Side-chain substitutions in a minibinder for a DUF1569 protein

The target was a DUF1569 domain-containing protein from Flavobacteriaceae.

Target sequence: MPSNIFQETDYREIVLRLEELHAHNQRKWGTMNTTEMLKHCSKQLELALGKIEQNGVEGSFVMRTSFGKWIGLYGLPWFRGLSTPEKMNVKKSNDEIASFAIEKSLLLSLLKEVLENRSLNPHPFFGSLSQKDWGRLIWKHLDHHLRQFNG

Starting binder: MKYSDFSKKDKKDYKKDLKKIKGDVSKLDEDELEDFFDFVADSLDKKKLKKFKKYKKAFKKFLKKDMKDAEDDADDIIEFLDMLQDFAEKRLFQ

Structure prediction before any mutation:
């Protein structure tokens, strides 16, 4: 079964990886430092919880269909070695960034809040997502950025 | 990895997934689907765009035909879906 933040073992794995992350972990790709990465992940959770506003509709209607969600969230398990999403560079934001310890604590708190709140907002690219699909998206996003720093 | 190297299980999973994809995509308006493919194409450099156009042709042929085309053109269809997944994942990680 695909990993999902609403599955207890998958959640605990992500929490352990976050707790073991150090500010000086080696970056594998991109331009963000670890603290900026934590803030970036927190913003996705804030968007899901409705704590920040969406800025318009992004992308194509097709991405909001079952096909678009499948391709983005689940996709192609039978040939996993062909896709390498680790090479994507996320643009730095202009957001105010607290210390590493504070940003890590905030991310862990937001993650716990997501697990306790089952009413999540639409995604700016995928539109309305089921709880299952949100859980997949959150896990995938966190896993991606943790791997960016050997977490 | 080429489709000919897939295990029996992976070939079965591929065919099952492609059958579902065909069903889901057949419900979409053709003009909206082409607009989506153009949107993906706009994100590609010149080298990838050339490959994308080739692979799109195989996928569209599969949509109009049967599951035999899914296997005959499997490598090109898989590459097309991989390029779509890469595009979607870039939006996910923004």
């Amino acid at each position: 079964m695909p990993s999902n933040i609403f599955q207890e073992t998958d959640y605990r794995e992500i929490v352990l990886r976050l707790e073991e992350l150090h500010a000086h972990n080696q970056r594998k790709w991109g331009t963000m430092n670890t603290t900026e990465m934590l803030k970036h992940c927190s913003k996705q959770l804030e968007l899901a919880l409705g704590k920040i506003e969406q800025n318009g509709v992004e992308g194509s209607f097709v991405m909001r269909t079952s096909f678009g969600k499948w391709i983005g969230l689940y996709g192609l398990p039978w040939f996993r070695g062909l896709s390498t999403p680790e090479k994507m560079n996320v643009k730095k934001s202009n957001d105010e960034i607290a210390s590493f310890a504070i940003e890590k604590s905030l991310l862990l708190s937001l993650l716990k809040e997501v697990l306790e709140n089952r009413s999540l907002n639409p995604h700016p690219f995928f539109g309305s997502l089921s709880q299952k699909d949100w859980g997949r998206l959150i896990w995938k996003h966190l896993d991606h950025h943790l791997r960016q720093f050997n977490g | 990895m080429k489709y000919s190297d897939f295990s029996k299980k992976d070939k079965k999973d591929y065919k099952k997934d492609l059958k579902k994809i065909k069903g889901d995509v057949s419900k979409l308006d053709e003009d909206e689907l082409e607009d989506f493919f153009d949107f993906v194409a706009d994100s590609l450099d010149k080298k990838k765009l050339k490959k994308f156009k080739k692979y799109k042709k195989a996928f569209k042929k599969f949509l109009k035909k049967d599951m035999k085309d899914a296997e005959d053109d499997a490598d090109d269809i898989i590459e097309f879906l991989d390029m779509l997944q890469d595009f979607a994942e870039k939006r996910l990680f923004q």

All structures and changes in binding described here were computational predictions, and none was checked by experiment.

1. With the starting binder as the template, E32I+L81N+F93L had a strongly negative predicted effect. No reliable complex emerged, so the new contacts were unknown. Binder L81 had rested against target F67, I71 and L76, and binder F93 against target M88, H141 and H144. A polar asparagine and a smaller leucine may have suited those surfaces poorly.

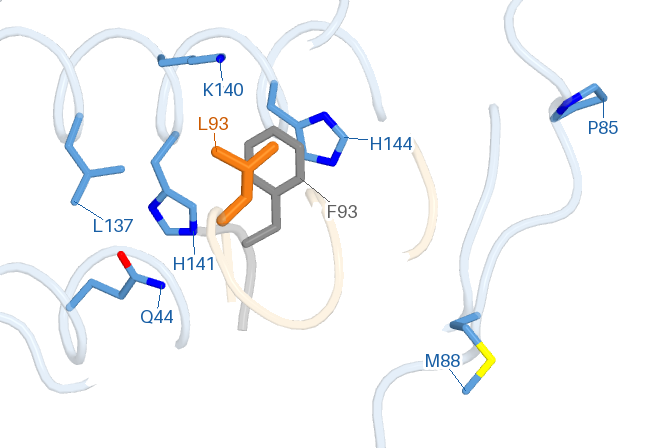
F93L near target M88, H141 and H144, with the old side chain gray, the new one orange and target residues blue. Each close-up shows one of several predicted models, with close polar atoms joined by dashes; the text goes by what most predictions agree on, which may be fewer bonds.

2. The predicted effect of I21Y+F93V was negative. Tyrosine still met target F67 and W70, while valine kept phenylalanine's neighbors and its backbone hydrogen bond to target H40. These contacts left the decline unexplained, though valine offers less surface to the same partners.

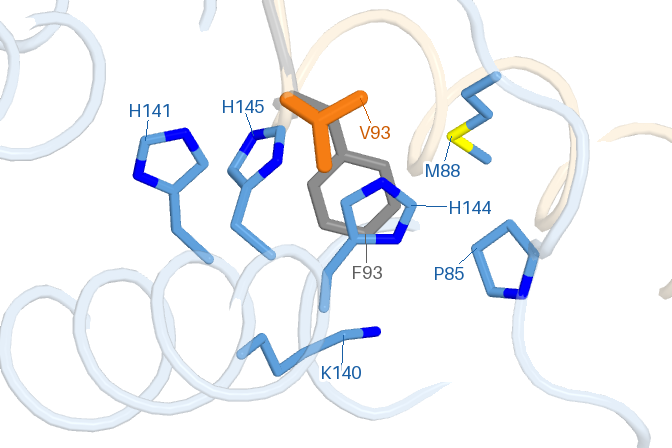
F93V beside target M88, H141 and H144.

3. For Q85M+R91Y, the predicted effect was also negative. Methionine added target G75 to its I71 contact, and tyrosine added target V57 to F125. Elsewhere, binder D10 left target W78 and binder D24 lost its hydrogen bond to target S66, perhaps offsetting the local gains.

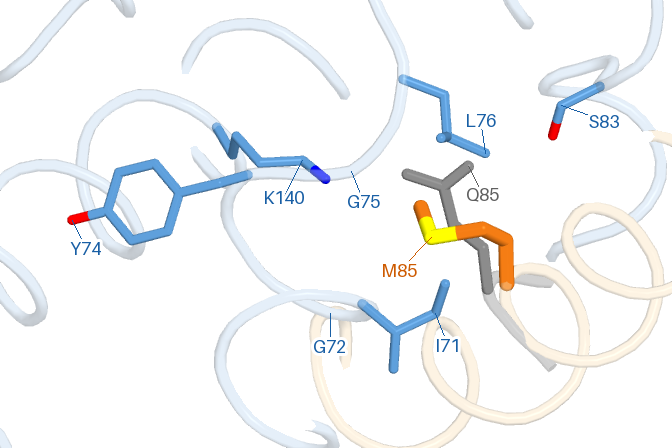
Q85M near target I71 and G75.

4. F6L+F36N+F39L had a large negative predicted effect. Leucine 6 stayed against target W78 and F79, but leucine 39 only grazed target S60. Asparagine 36 gave up target M63 while hydrogen-bonding to the backbone of target F61 and V62. Those bonds apparently could not make up for the missing aromatic rings.

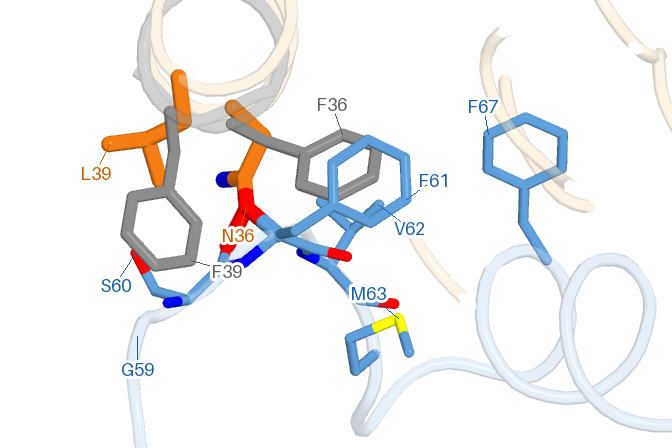
F36N and F39L along target G59 to M63.

5. I21R+I78G+D82E had a positive predicted effect and became the template. Arginine kept target W70, whose ring can favor a long, positively charged side chain, but dropped F67. Glycine nearly gave up target F79, and glutamate only brushed F79 and R80. Meanwhile, binder D13 and Y14 gained contacts with target W78 and F79, respectively, and binder D17 hydrogen-bonded to W78. Removing bulk at position 78 may have let the first helix settle closer, but no substitution was tested alone.

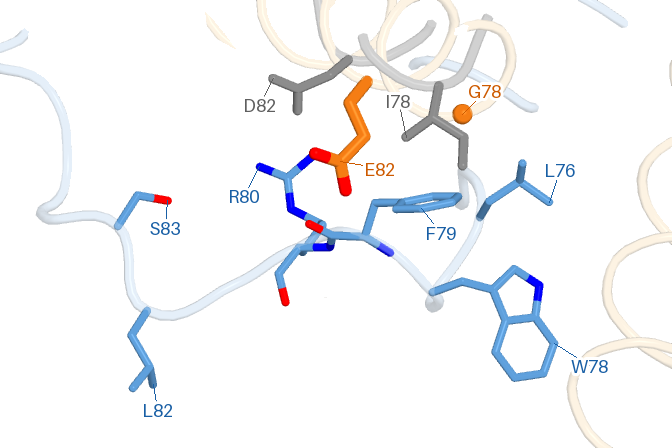
D82E and I78G near target W78, F79 and R80.

6. The predicted effect of E82D+F93L was strongly negative. The restored aspartate lay against target W78, which lost its contacts with binder D10 and D13 and its hydrogen bond with binder D17. Leucine lost target M88, and its backbone bonded to target H145 instead of H40. Disturbance at either site could have been responsible.

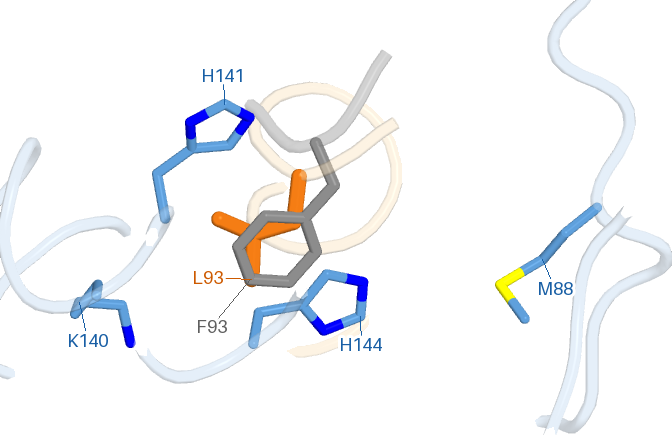
F93L beside target M88, K140, H141 and H144.

7. D13E+L28G gave a large negative predicted effect. Glutamate remained against target W78, although binder D17 lost its hydrogen bond there. The binder's loop residue L28 had covered target T65 and F67, whereas glycine made no lasting contact. Losing that nonpolar cover was a plausible cost.

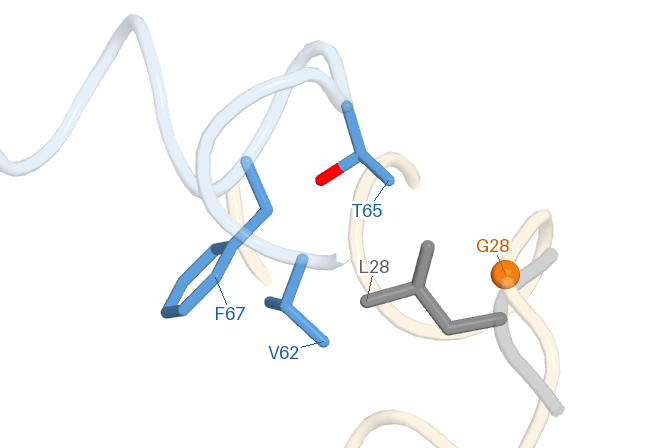
L28G opposite target V62, T65 and F67.

8. With R21L+A74F+F93K, the predicted effect was sharply negative, and the complex could not be modelled reliably. In the template, R21 had met target W70, and A74 had just reached target F79. Phenylalanine might have crowded that edge, while lysine 93 would have put a positive charge near target K140.

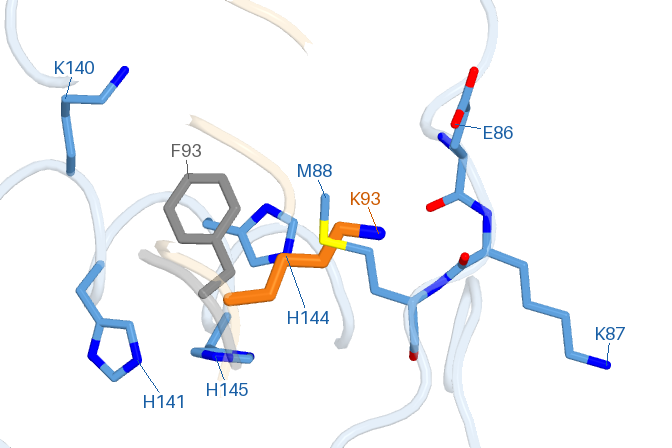
F93K overlaid on the template's pose, near target M88, K140 and H144.

9. L18I+R21N likewise had a strongly negative predicted effect and yielded no trustworthy pose. Binder L18 had only skimmed target L76, while R21 had lain against target W70. Asparagine may have been too short for that ring, and both new residues favor helices less than those they replaced.

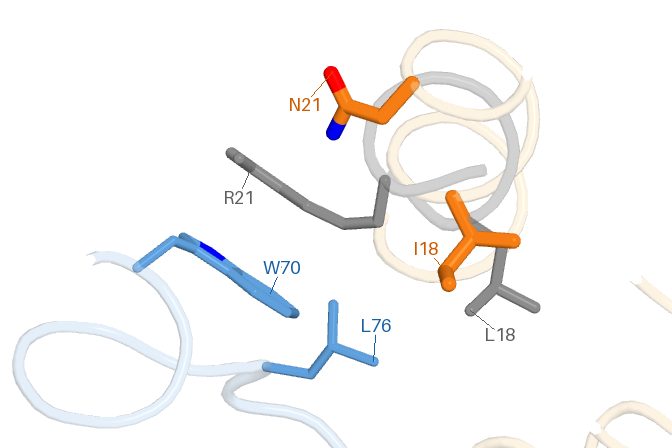
R21N and L18I overlaid on the template's pose, near target W70 and L76.

10. For D10S+F39E, the predicted effect was positive, and this variant became the template. Serine kept the contact with target W78. Glutamate replaced phenylalanine's contact with target G59 by a hydrogen bond to the backbone of target S60, suggesting that this loop suited a polar partner. The backbone of binder L92 also gained a bond to target Q44, although binder D86 came near the like-charged target E86. Either substitution could have supplied the benefit.

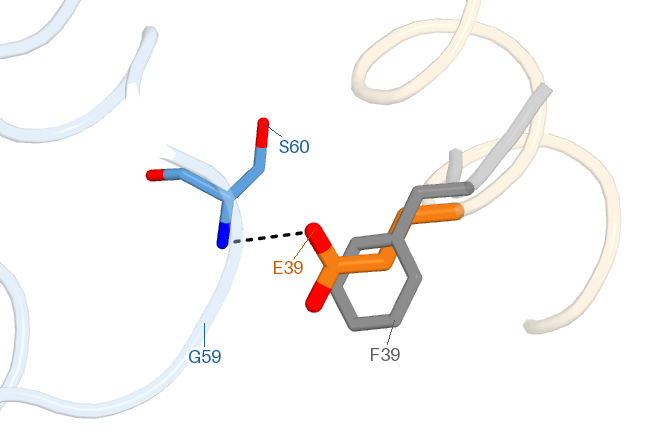
F39E beside target G59 and S60.

11. R21Q+L28D produced a large negative predicted effect. Neither new residue held on to the target, whereas arginine had met W70 and leucine V62, T65 and F67. The binder moved, and its E39 and E82 lost their hydrogen bonds. Aspartate was probably a poor match for leucine's largely nonpolar patch.

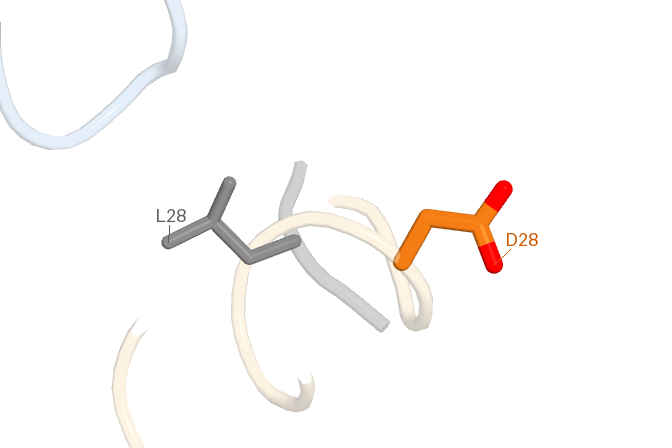
L28D with the old binder overlaid on the new pose and no target residue near enough to draw.

12. The predicted effect of A74N+R91S was negative. Asparagine lost alanine's faint contact with target F79, and binder Y14 separated from target W78. Serine still touched target F125, but presumably covered less of the ring than arginine had.

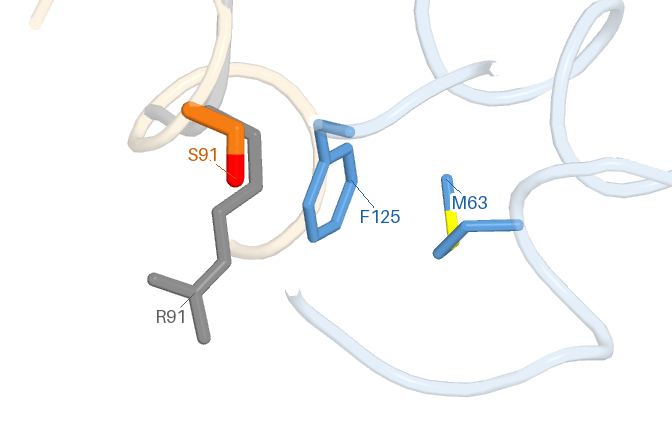
R91S near target M63 and F125.

13. Y14K+L28Y+L92F had a strongly negative predicted effect. Lysine abandoned target W78 and F79, and tyrosine 28 traded target V62 and T65 for S66 and W70. Phenylalanine reached target L73 and F126 but lost H141 and the backbone bond to Q44. The binder changed position, suggesting that the larger residues did not fit the original arrangement, or that Y14 had helped hold it.

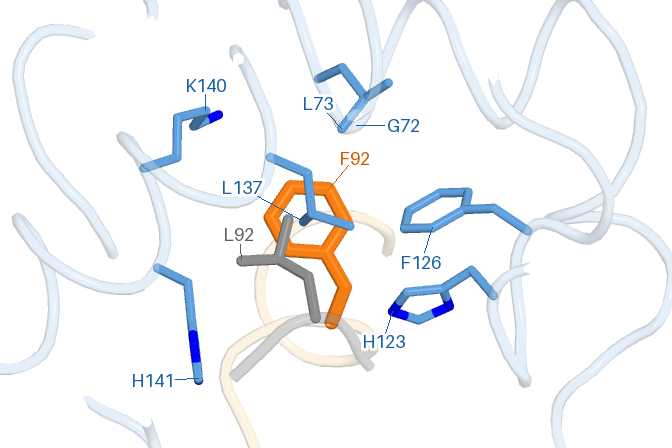
L92F among target L73, F126, L137 and K140.

14. With L33M+E82R, the predicted effect was heavily negative. Methionine reached target F67, but arginine kept none of the contacts that glutamate had by then formed with target F79 and R80, nor its hydrogen bond to S83. The binder shifted, and its F6 left target W78 and F79. Repulsion from target R80 may have contributed.

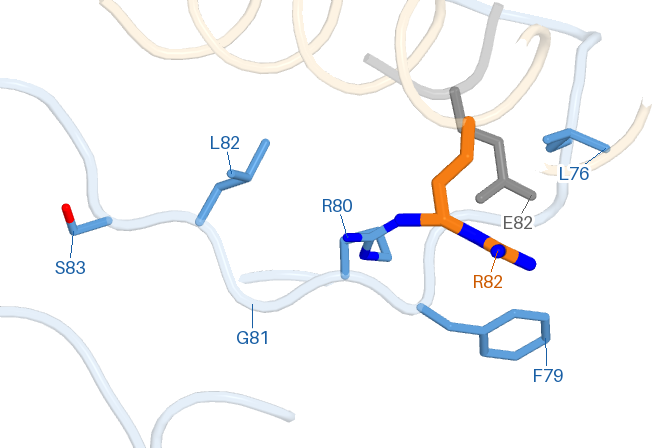
E82R near target F79, R80 and S83.

15. L92K+F93Y had a large negative predicted effect, leaving no dependable model of the complex. Binder L92 had nestled against target L137, K140 and H141, where another lysine could have been repelled. Tyrosine's added hydroxyl might also have fitted poorly near the target histidines.

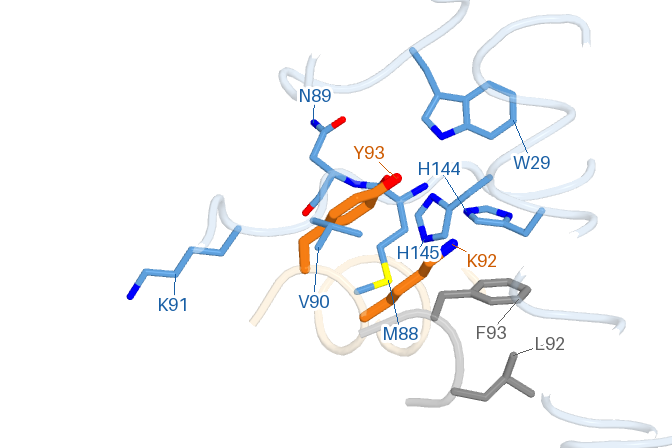
L92K and F93Y overlaid on the template's pose, near target M88, H144 and H145.

16. F36H+Q94N was negative in its predicted effect. Histidine retained target V62 and M63 and hydrogen-bonded to S60, but binder E39 lost its own bond to that serine. Residue 94 stayed peripheral. As in step 4, a more polar residue 36 seemed a poor replacement for phenylalanine.

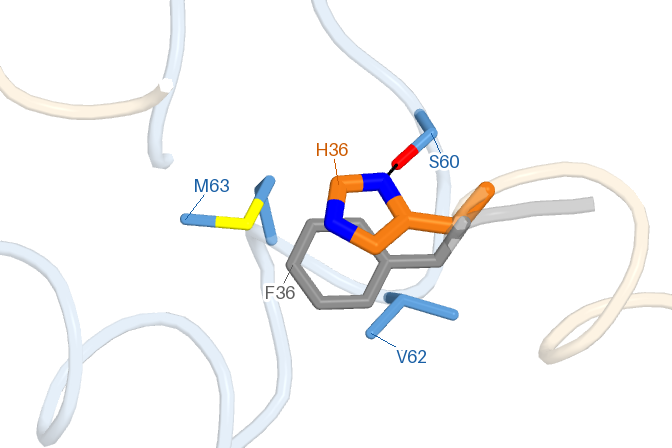
F36H against target S60, V62 and M63.

17. The predicted effect of F6M+L84M+F93W was negative. Methionine 6 kept target W78 but lost F79, while methionine 84 stayed on target F67. Tryptophan preserved phenylalanine's contacts and added target P85 and K140. The lost F79 contact may have mattered, or the larger ring may have fitted less comfortably.

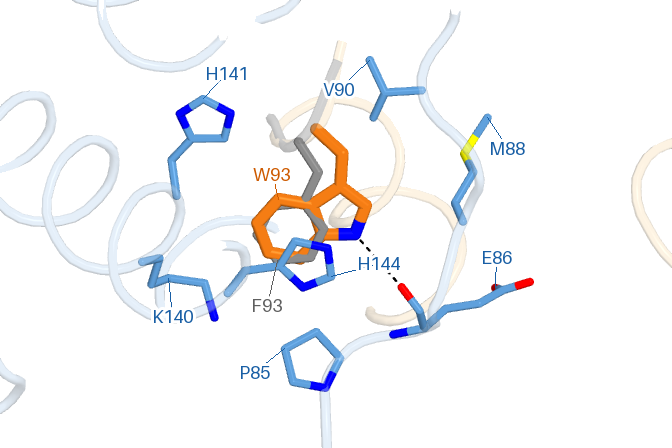
F93W among target P85, M88, K140, H141 and H144.

18. S10Y+L18F+D86R had a negative predicted effect. Arginine turned the like-charge pairing with target E86 into a salt bridge, and phenylalanine met target L76, but tyrosine scarcely reached target W78. Binder D13, Y14 and E82 lost their links to target W78, F79 and S83, respectively. Added bulk in the first helix may have outweighed the better charge match.

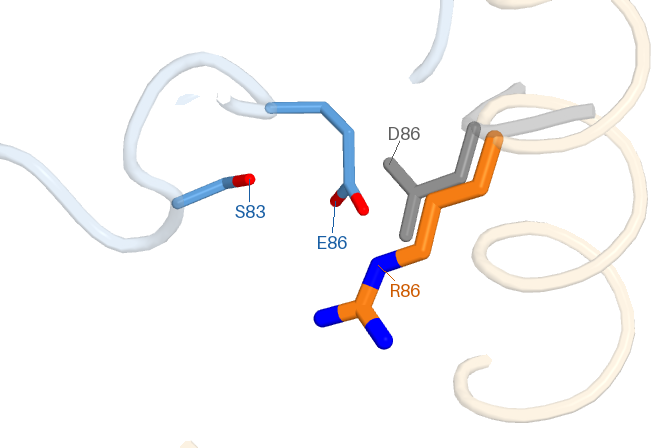
D86R near target S83 and E86.

The best design was the template from step 10, carrying D10S+I21R+F39E+I78G+D82E. It was predicted to bind far better than the starting binder, with a confidently modelled interface.

Final binder: MKYSDFSKKSKKDYKKDLKKRKGDVSKLDEDELEDFFDEVADSLDKKKLKKFKKYKKAFKKFLKKDMKDAEDDADDIGEFLEMLQDFAEKRLFQ

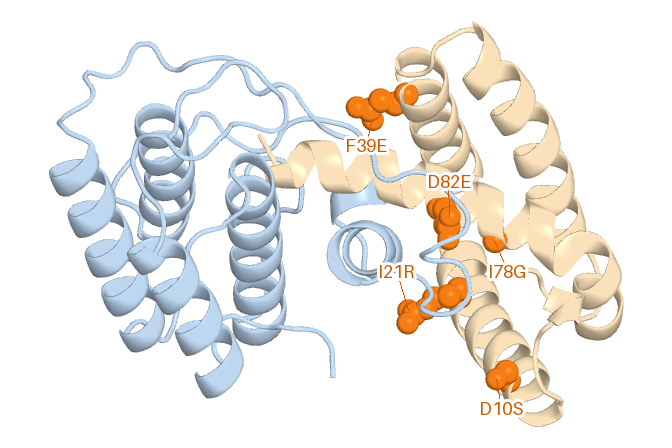
The final complex, with the target pale blue, the binder pale orange and substituted side chains as orange spheres.

Because substitutions always came in groups, the preferences at single positions remained inferences. The predictions favored nonpolar cover for the target's stretch from V62 to L76, supplied by binder V25, L28, F36, L81 and L84, with R21 against target W70. Target W78 and F79 were best served by aromatic residues at binder positions 6 and 14, a small serine at 10 and a hydrogen bond from D17, with glycine at 78 nearby. Glutamates suited binder positions 39 and 82, facing the target's S60 backbone and its R80 and S83.

At the binder's C-terminal end, the predictions favored keeping R91 on target F125, L92 against target L137, K140 and H141, and F93 against target M88, H141 and H144. Every variant that replaced L28 or F93 fared worse. The models also argued against polar residues at binder position 36, positive charge at 82 or 92, and gaining new contacts at the expense of those around target W78 and F79.